Client: The target is the DUF4177 domain-containing protein from Shewanella.

Target sequence: MIPFTITRLHTNFGIIKAKGLWEAQAVDSTQVNVLEQLSTDGWVELDVLHPANGQFIAAISPLVFQHLLSQQNA

Starting binder sequence: SSYEEMYESTKGRLQGASKEEVERVLAAAYNALLDARAKGKPEYRDFIRMLERLIAYIDPLLDRMDAAEAAQ

A model of the two together, with the target as the first chain:
């Protein structure tokens, strides 16, 4: 698996910053290790290990994969 | 006063602004854009277009600021 950093990604949930590991050959391999959301007060870190954030992380993981894949194929 | 004036005024404010201030404006504009799109009313059409123009101005500005930081 390969490390990734996304400095800004526009989503239906706002603008996020993410770091983690991924593999282009495995659509469900993306692991988000650090997740931040841009607010009007700056970047706010979300605890990726807290169960309350599980649905949010599951929702953004395919968007992260698509973004990384699009960068690899450019 | 029109959306064109709001757009130009906001661009003027961003001249010489810090990266953090530009990011705060981006957050506000993007949240307003998502909210206006979700409501889906025709009276928001020009507001949405103004927000889209503003975000299109801000994204490359932040890319340049990020590149400048990386060069330090």
């Amino acid at each position: 698996m390969i490390p990734f950093t996304i400095t800004r990604l526009h989503t239906n949930f706002g603008i996020i910053k993410a770091k983690g590991l991924w593999e282009a050959q495995a659509v469900d391999s993306t692991q988000v290790n650090v997740l931040e959301q841009l607010s009007t007060d700056g970047w706010v870190e979300l605890d990726v290990l807290h169960p309350a954030n599980g649905q949010f992380i599951a929702a953004i993981s395919p968007l992260v994969f698509q973004h990384l894949l699009s960068q690899q194929n450019a | 006063s029109s959306y064109e004036e709001m757009y130009e005024s906001t661009k003027g404010r961003l001249q010489g602004a810090s990266k953090e201030e530009v990011e705060r404006v981006l957050a506000a504009a993007y949240n307003a854009l998502l909210d206006a799109r979700a409501k889906g009313k025709p009276e928001y059409r020009d507001f949405i277009r103004m927000l889209e123009r503003l975000i299109a101005y801000i994204d490359p500005l932040l890319d340049r600021m990020d590149a400048a930081e990386a060069a330090q």

Consultant: Every structure and outcome here comes from comparing computed predictions, with nothing measured.

Client: Does E23→Y + A27→L + Y30→R + L34→F in the binder help or hurt?

Consultant: It hurts predicted binding badly. In the starting design, these helix 2 residues touch target H10 to N12, G14, I15 and L38 to T40. The variant has no reliable placement, so no single substitution can be blamed. The starting design remains the running best.

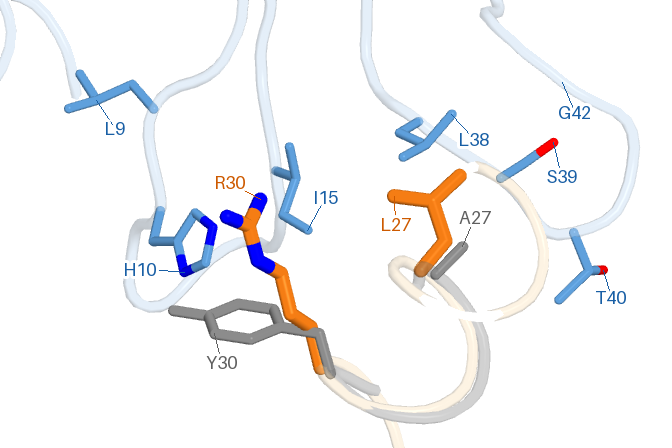
Y30→R and A27→L are overlaid on the earlier pose near target H10, I15 and L38 to T40, with old side chains gray, new ones orange and target residues blue. Dashes in these pictures mark polar contacts in a single prediction; the discussion ignores those that don't recur across predictions.

Client: Would R13→Q be a gain or a loss for binding?

Consultant: A large predicted gain. Neither side chain at this helix 1 position keeps contact with the target, so the contacts don't explain it. This variant becomes the running best, carrying Q13 forward.

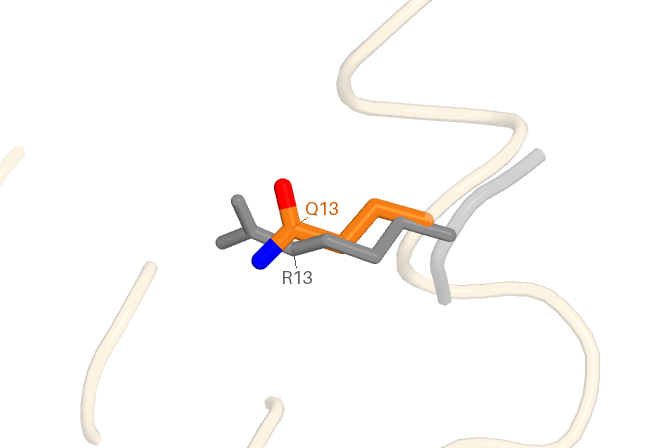
R13→Q is shown with no target residue close enough to draw.

Client: If L26→M + D59→E + A68→E + A71→Q were made, would binding suffer?

Consultant: Yes, predicted binding would suffer. On helix 2, M26 keeps target I15 but trades L38 for H10. On helix 3, E59 retains the salt bridge to target R8 and hydrogen bond to H10, but loses the backbone hydrogen bond to R8. Binder positions 68 and 71 make no lasting contact either way. Either interface change could contribute, and none of the substitutions is kept.

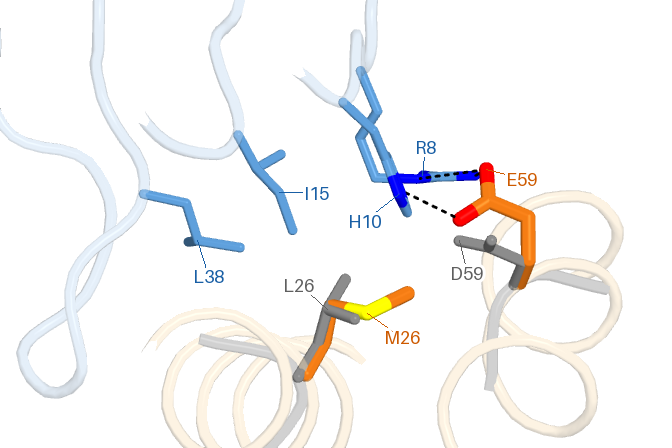
L26→M and D59→E appear with target R8, H10, I15 and L38.

Client: Would you expect L34→I + D59→E + L62→I + D66→L to help the binder engage?

Consultant: No, it should greatly hinder engagement. In the running best, L34 rests against target N12, while the others meet target R8. Leucine cannot replace D66's salt bridge, but without a dependable pose, the cause stays open.

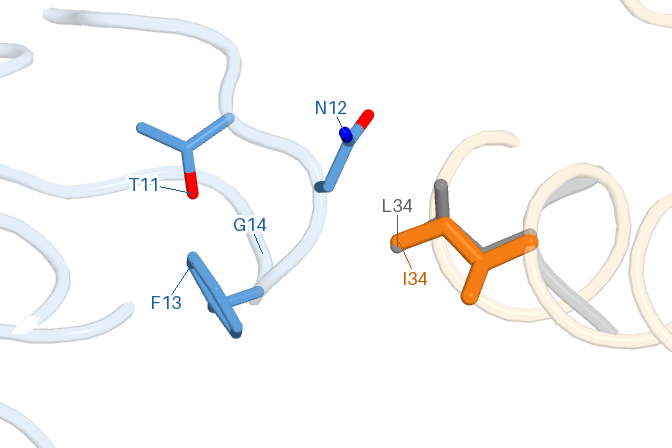
L34→I is overlaid on the earlier pose beside target T11 to G14.

Client: Does R24→K + R45→A + D59→E + D63→E help or hurt?

Consultant: It is predicted to hurt. Binder K24 keeps target T40 and adds D41, while position 45 stays out of steady contact. E59 packs against target H10 but loses the backbone hydrogen bond to R8, and E63 loses its salt bridge to that arginine. Binder K19 also comes near R8, so a poorer charge environment may contribute.

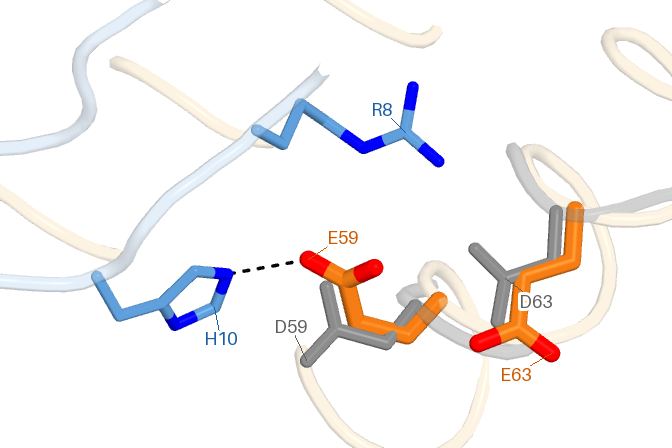
D59→E and D63→E appear with target R8 and H10.

Client: Would D59→N alone be a gain or a loss?

Consultant: A predicted loss. Asparagine preserves the hydrogen bonds with target R8 and H10 but cannot form the salt bridge to R8. Since it is nearly the same shape as aspartate, the missing charge is a plausible cause.

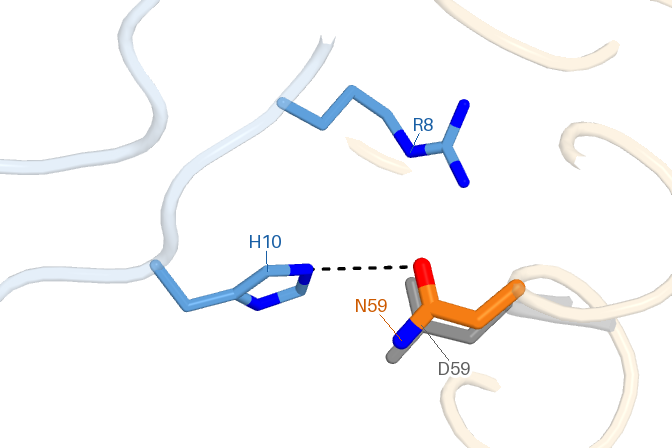
D59→N appears beside target R8 and H10.

Client: If E23→V + R24→Y + L26→F + A27→Y were made, would binding suffer?

Consultant: Yes, modelled binding would suffer severely. The original residues cover target I15, L38 to T40 and W43, and the variant finds no convincing fit. Aromatic rings may crowd this patch, though no substitution is isolated.

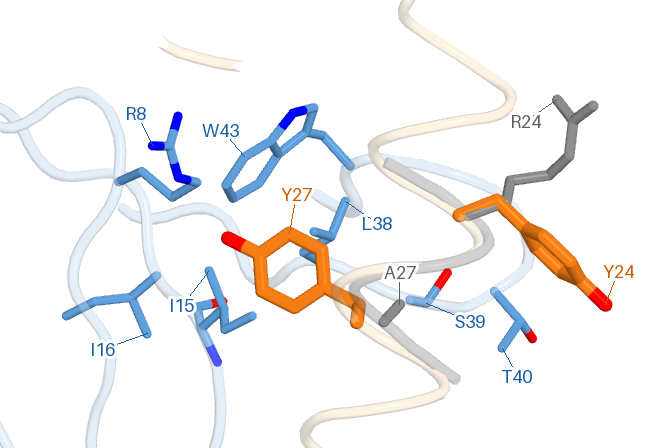
R24→Y and A27→Y are overlaid on the earlier pose near target I15, L38 to T40 and W43.

Client: Would you expect E23→P to help?

Consultant: No, I would expect much weaker engagement. In the running best, E23 lies against target L38 and W43, both in strands, and hydrogen-bonds to W43. Proline only grazes L38. Its side chain cannot accept tryptophan's hydrogen bond, and it may also disturb helix 2.

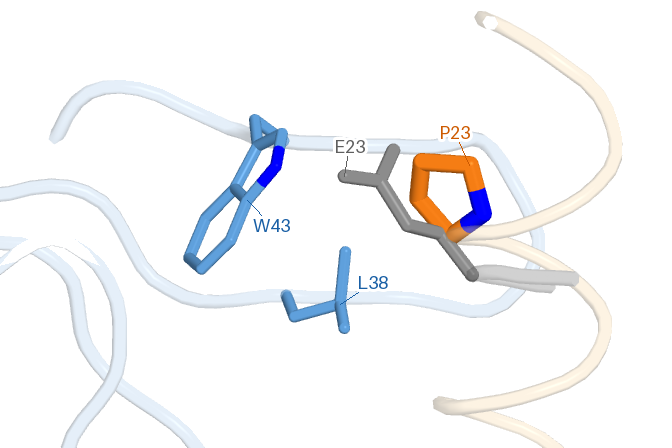
E23→P appears with target L38 and W43.

Client: Does A56→S help or hurt?

Consultant: Neither, in the prediction. This helix 3 position has no steady contact with the target as alanine or serine. The running best keeps A56.

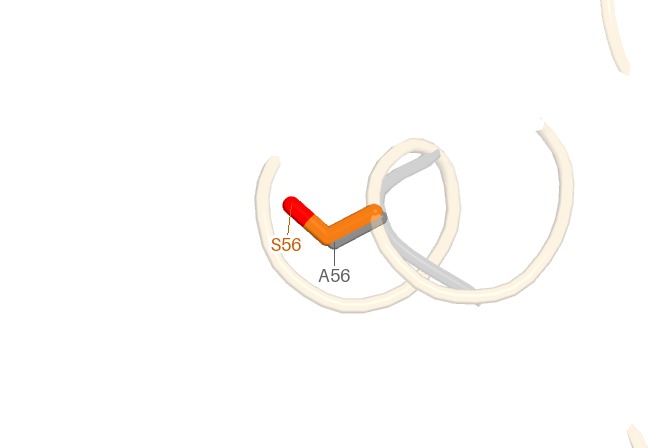
A56→S is shown with no target residue near enough to draw.

Client: Would Y30→H + I55→Y + L62→W + D66→S be a gain or a loss?

Consultant: A heavy predicted loss. Binder Y30 normally nestles against target H10, T11, G14 and I15, hydrogen-bonding to T11's backbone. I55 brushes target H10, while L62 and D66 engage R8. Altering both patches may be too disruptive, but the new contacts cannot be reliably placed.

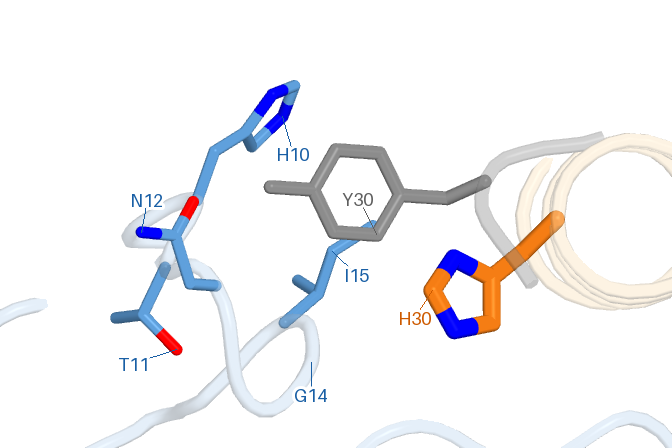
Y30→H is overlaid on the earlier pose near target H10, T11, G14 and I15.

Client: If D63→L were made, would binding suffer?

Consultant: No, it is predicted to hold steady. L63 hardly reaches target R8, losing the salt bridge, and binder D59 loses its own salt bridge and backbone hydrogen bond to R8. Binder K19 brings like charge near R8, while R24 gains contact with target D41. These contacts don't readily explain the tie, which cautions against treating each salt bridge as essential. D63 stays.

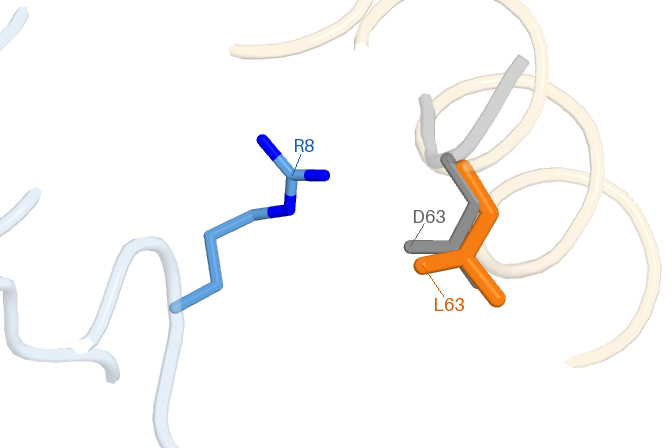
D63→L appears beside target R8.

Client: Would you expect L62→V to help engagement?

Consultant: No, it is predicted to hinder it sharply. Both residues pack against target R8, so the contacts alone don't account for this. Valine is shorter and less suited to helices, and may support the arginine less well.

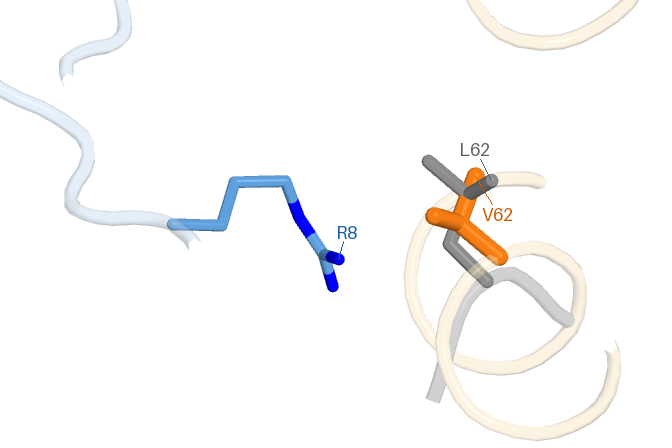
L62→V appears beside target R8.

Client: Does Q15→E + L34→Q + D63→E + M65→I help or hurt?

Consultant: It hurts computed binding greatly. Beforehand, binder L34 touches target N12 and D63 pairs with R8, while binder Q15, in a loop, and M65 make no regular contact. Afterwards the pose is too uncertain to assign a cause.

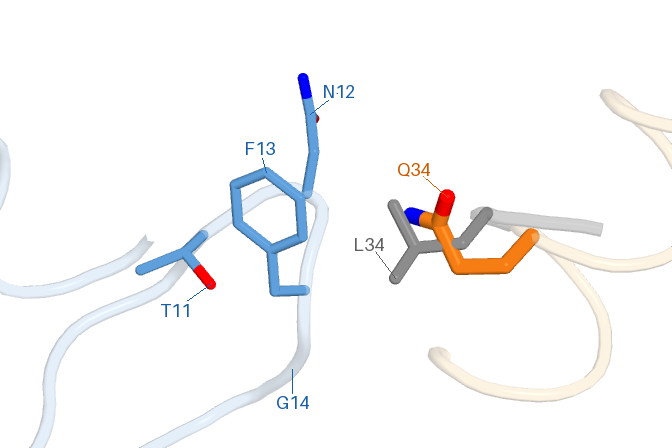
L34→Q appears with target T11 to G14.

Client: Would R24→T + Y30→T + L34→Q + D63→Y be a gain or a loss?

Consultant: A large predicted loss. The replaced residues contact target T40, the stretch around H10 to I15, and R8. Threonine probably cannot reach as far as Y30 does, but the variant has no trustworthy pose and any of the substitutions could matter.

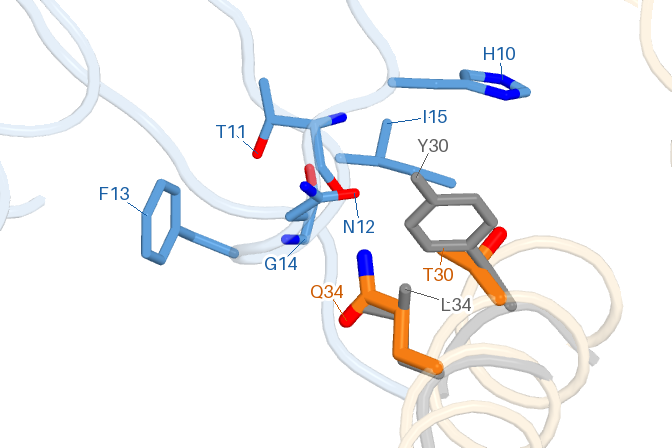
Y30→T and L34→Q are overlaid on the earlier pose beside target H10 to I15.

Client: If E23→R were made, would binding suffer?

Consultant: Yes, predicted binding would fall steeply. Glutamate contacts target L38 and W43, whereas arginine leaves the binder without a settled placement. Like proline, it lacks a side chain that accepts W43's hydrogen bond, suggesting that bond matters. Its bulk and reversed charge may add to the damage.

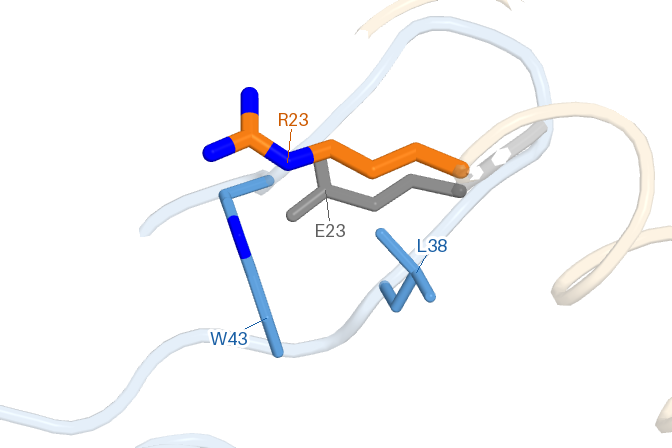
E23→R appears with target L38 and W43.

Client: Would you expect E4→D + E5→A + A28→H + P60→A to help?

Consultant: Yes, it should help, according to the prediction. On helix 2, A28 only skims target T40, whereas the larger H28 packs against it. Binder positions 4, 5 and 60 have no steady target contact before or after. Elsewhere, E23 stops packing against target L38, and Y30 against T11. The added T40 contact may help, as may removing proline from helix 3, but neither is isolated. This variant becomes the running best.

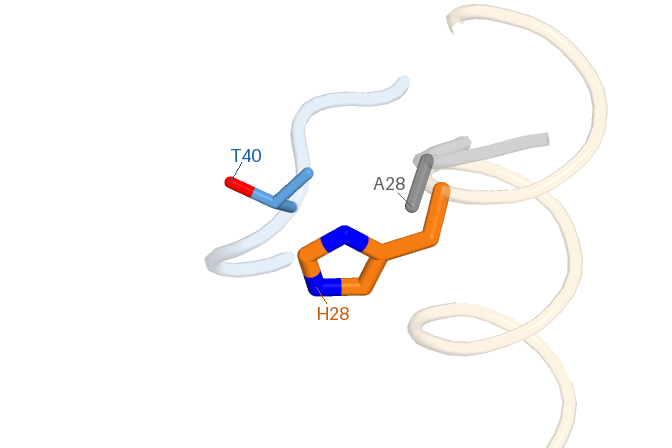
A28→H appears beside target T40.

Client: Does R24→S + L26→W + A27→V + L34→S help or hurt?

Consultant: It hurts badly in the prediction. Binder R24, L26 and A27 sit against target I15 and L38 to T40, while L34 now only brushes T11, N12 and G14. The variant has no credible pose. Crowding at binder positions 26 and 27 is one possibility, and the running best stands.

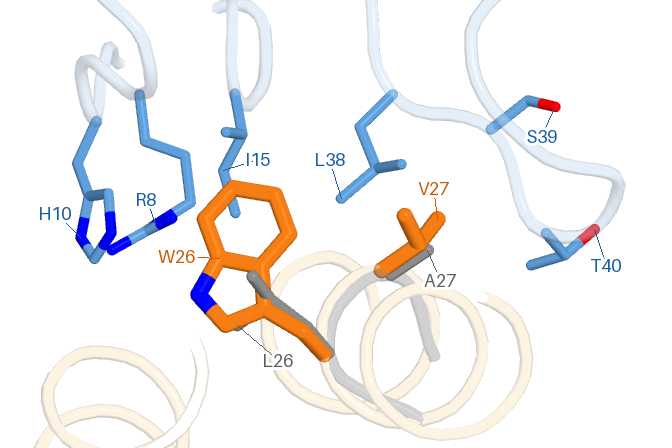
L26→W and A27→V are overlaid on the earlier pose near target H10, I15 and L38 to T40.

Client: Which design is best overall?

Consultant: The one carrying E4→D + E5→A + R13→Q + A28→H + P60→A. It is predicted to bind far better than the start, with a confidently modelled interface.

Final sequence: SSYDAMYESTKGQLQGASKEEVERVLAHAYNALLDARAKGKPEYRDFIRMLERLIAYIDALLDRMDAAEAAQ

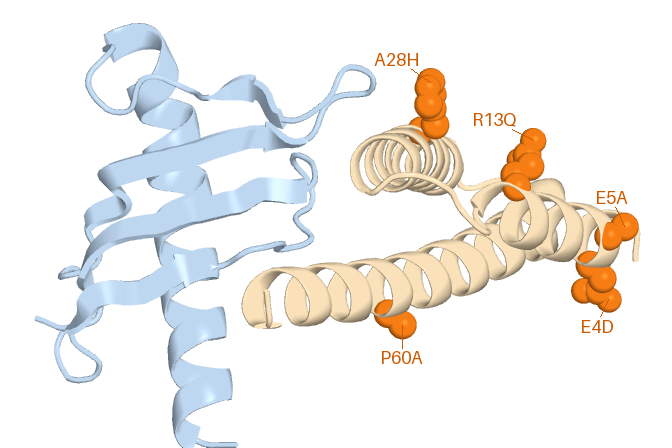
The final complex shows the target in pale blue, the binder in pale orange and side chains that differ from the start as orange spheres.

Client: What does this target want from a binder?

Consultant: On binder helix 2, the predictions favor glutamate at 23, accepting a hydrogen bond from target W43. The favored design also has hydrophobic L26 against target I15 and L38, small A27 against L38 to T40, and R24 and H28 against T40. Binder Y30 lays its ring against target H10, G14 and I15 and hydrogen-bonds to T11's backbone. Except at 23, these preferences rest on combined substitutions.

On helix 3, the predictions favor surrounding target R8 with leucine at 62 and aspartates at 59, 63 and 66, with D59 also hydrogen-bonding to target H10. Position 63 tolerates leucine, and D66's contribution is never isolated. Away from the interface, they favor glutamine over arginine at binder position 13.

They argue against proline or arginine at 23, asparagine at 59, valine at 62, and replacing several contact residues at once, including combinations that add bulk at 26 and 27.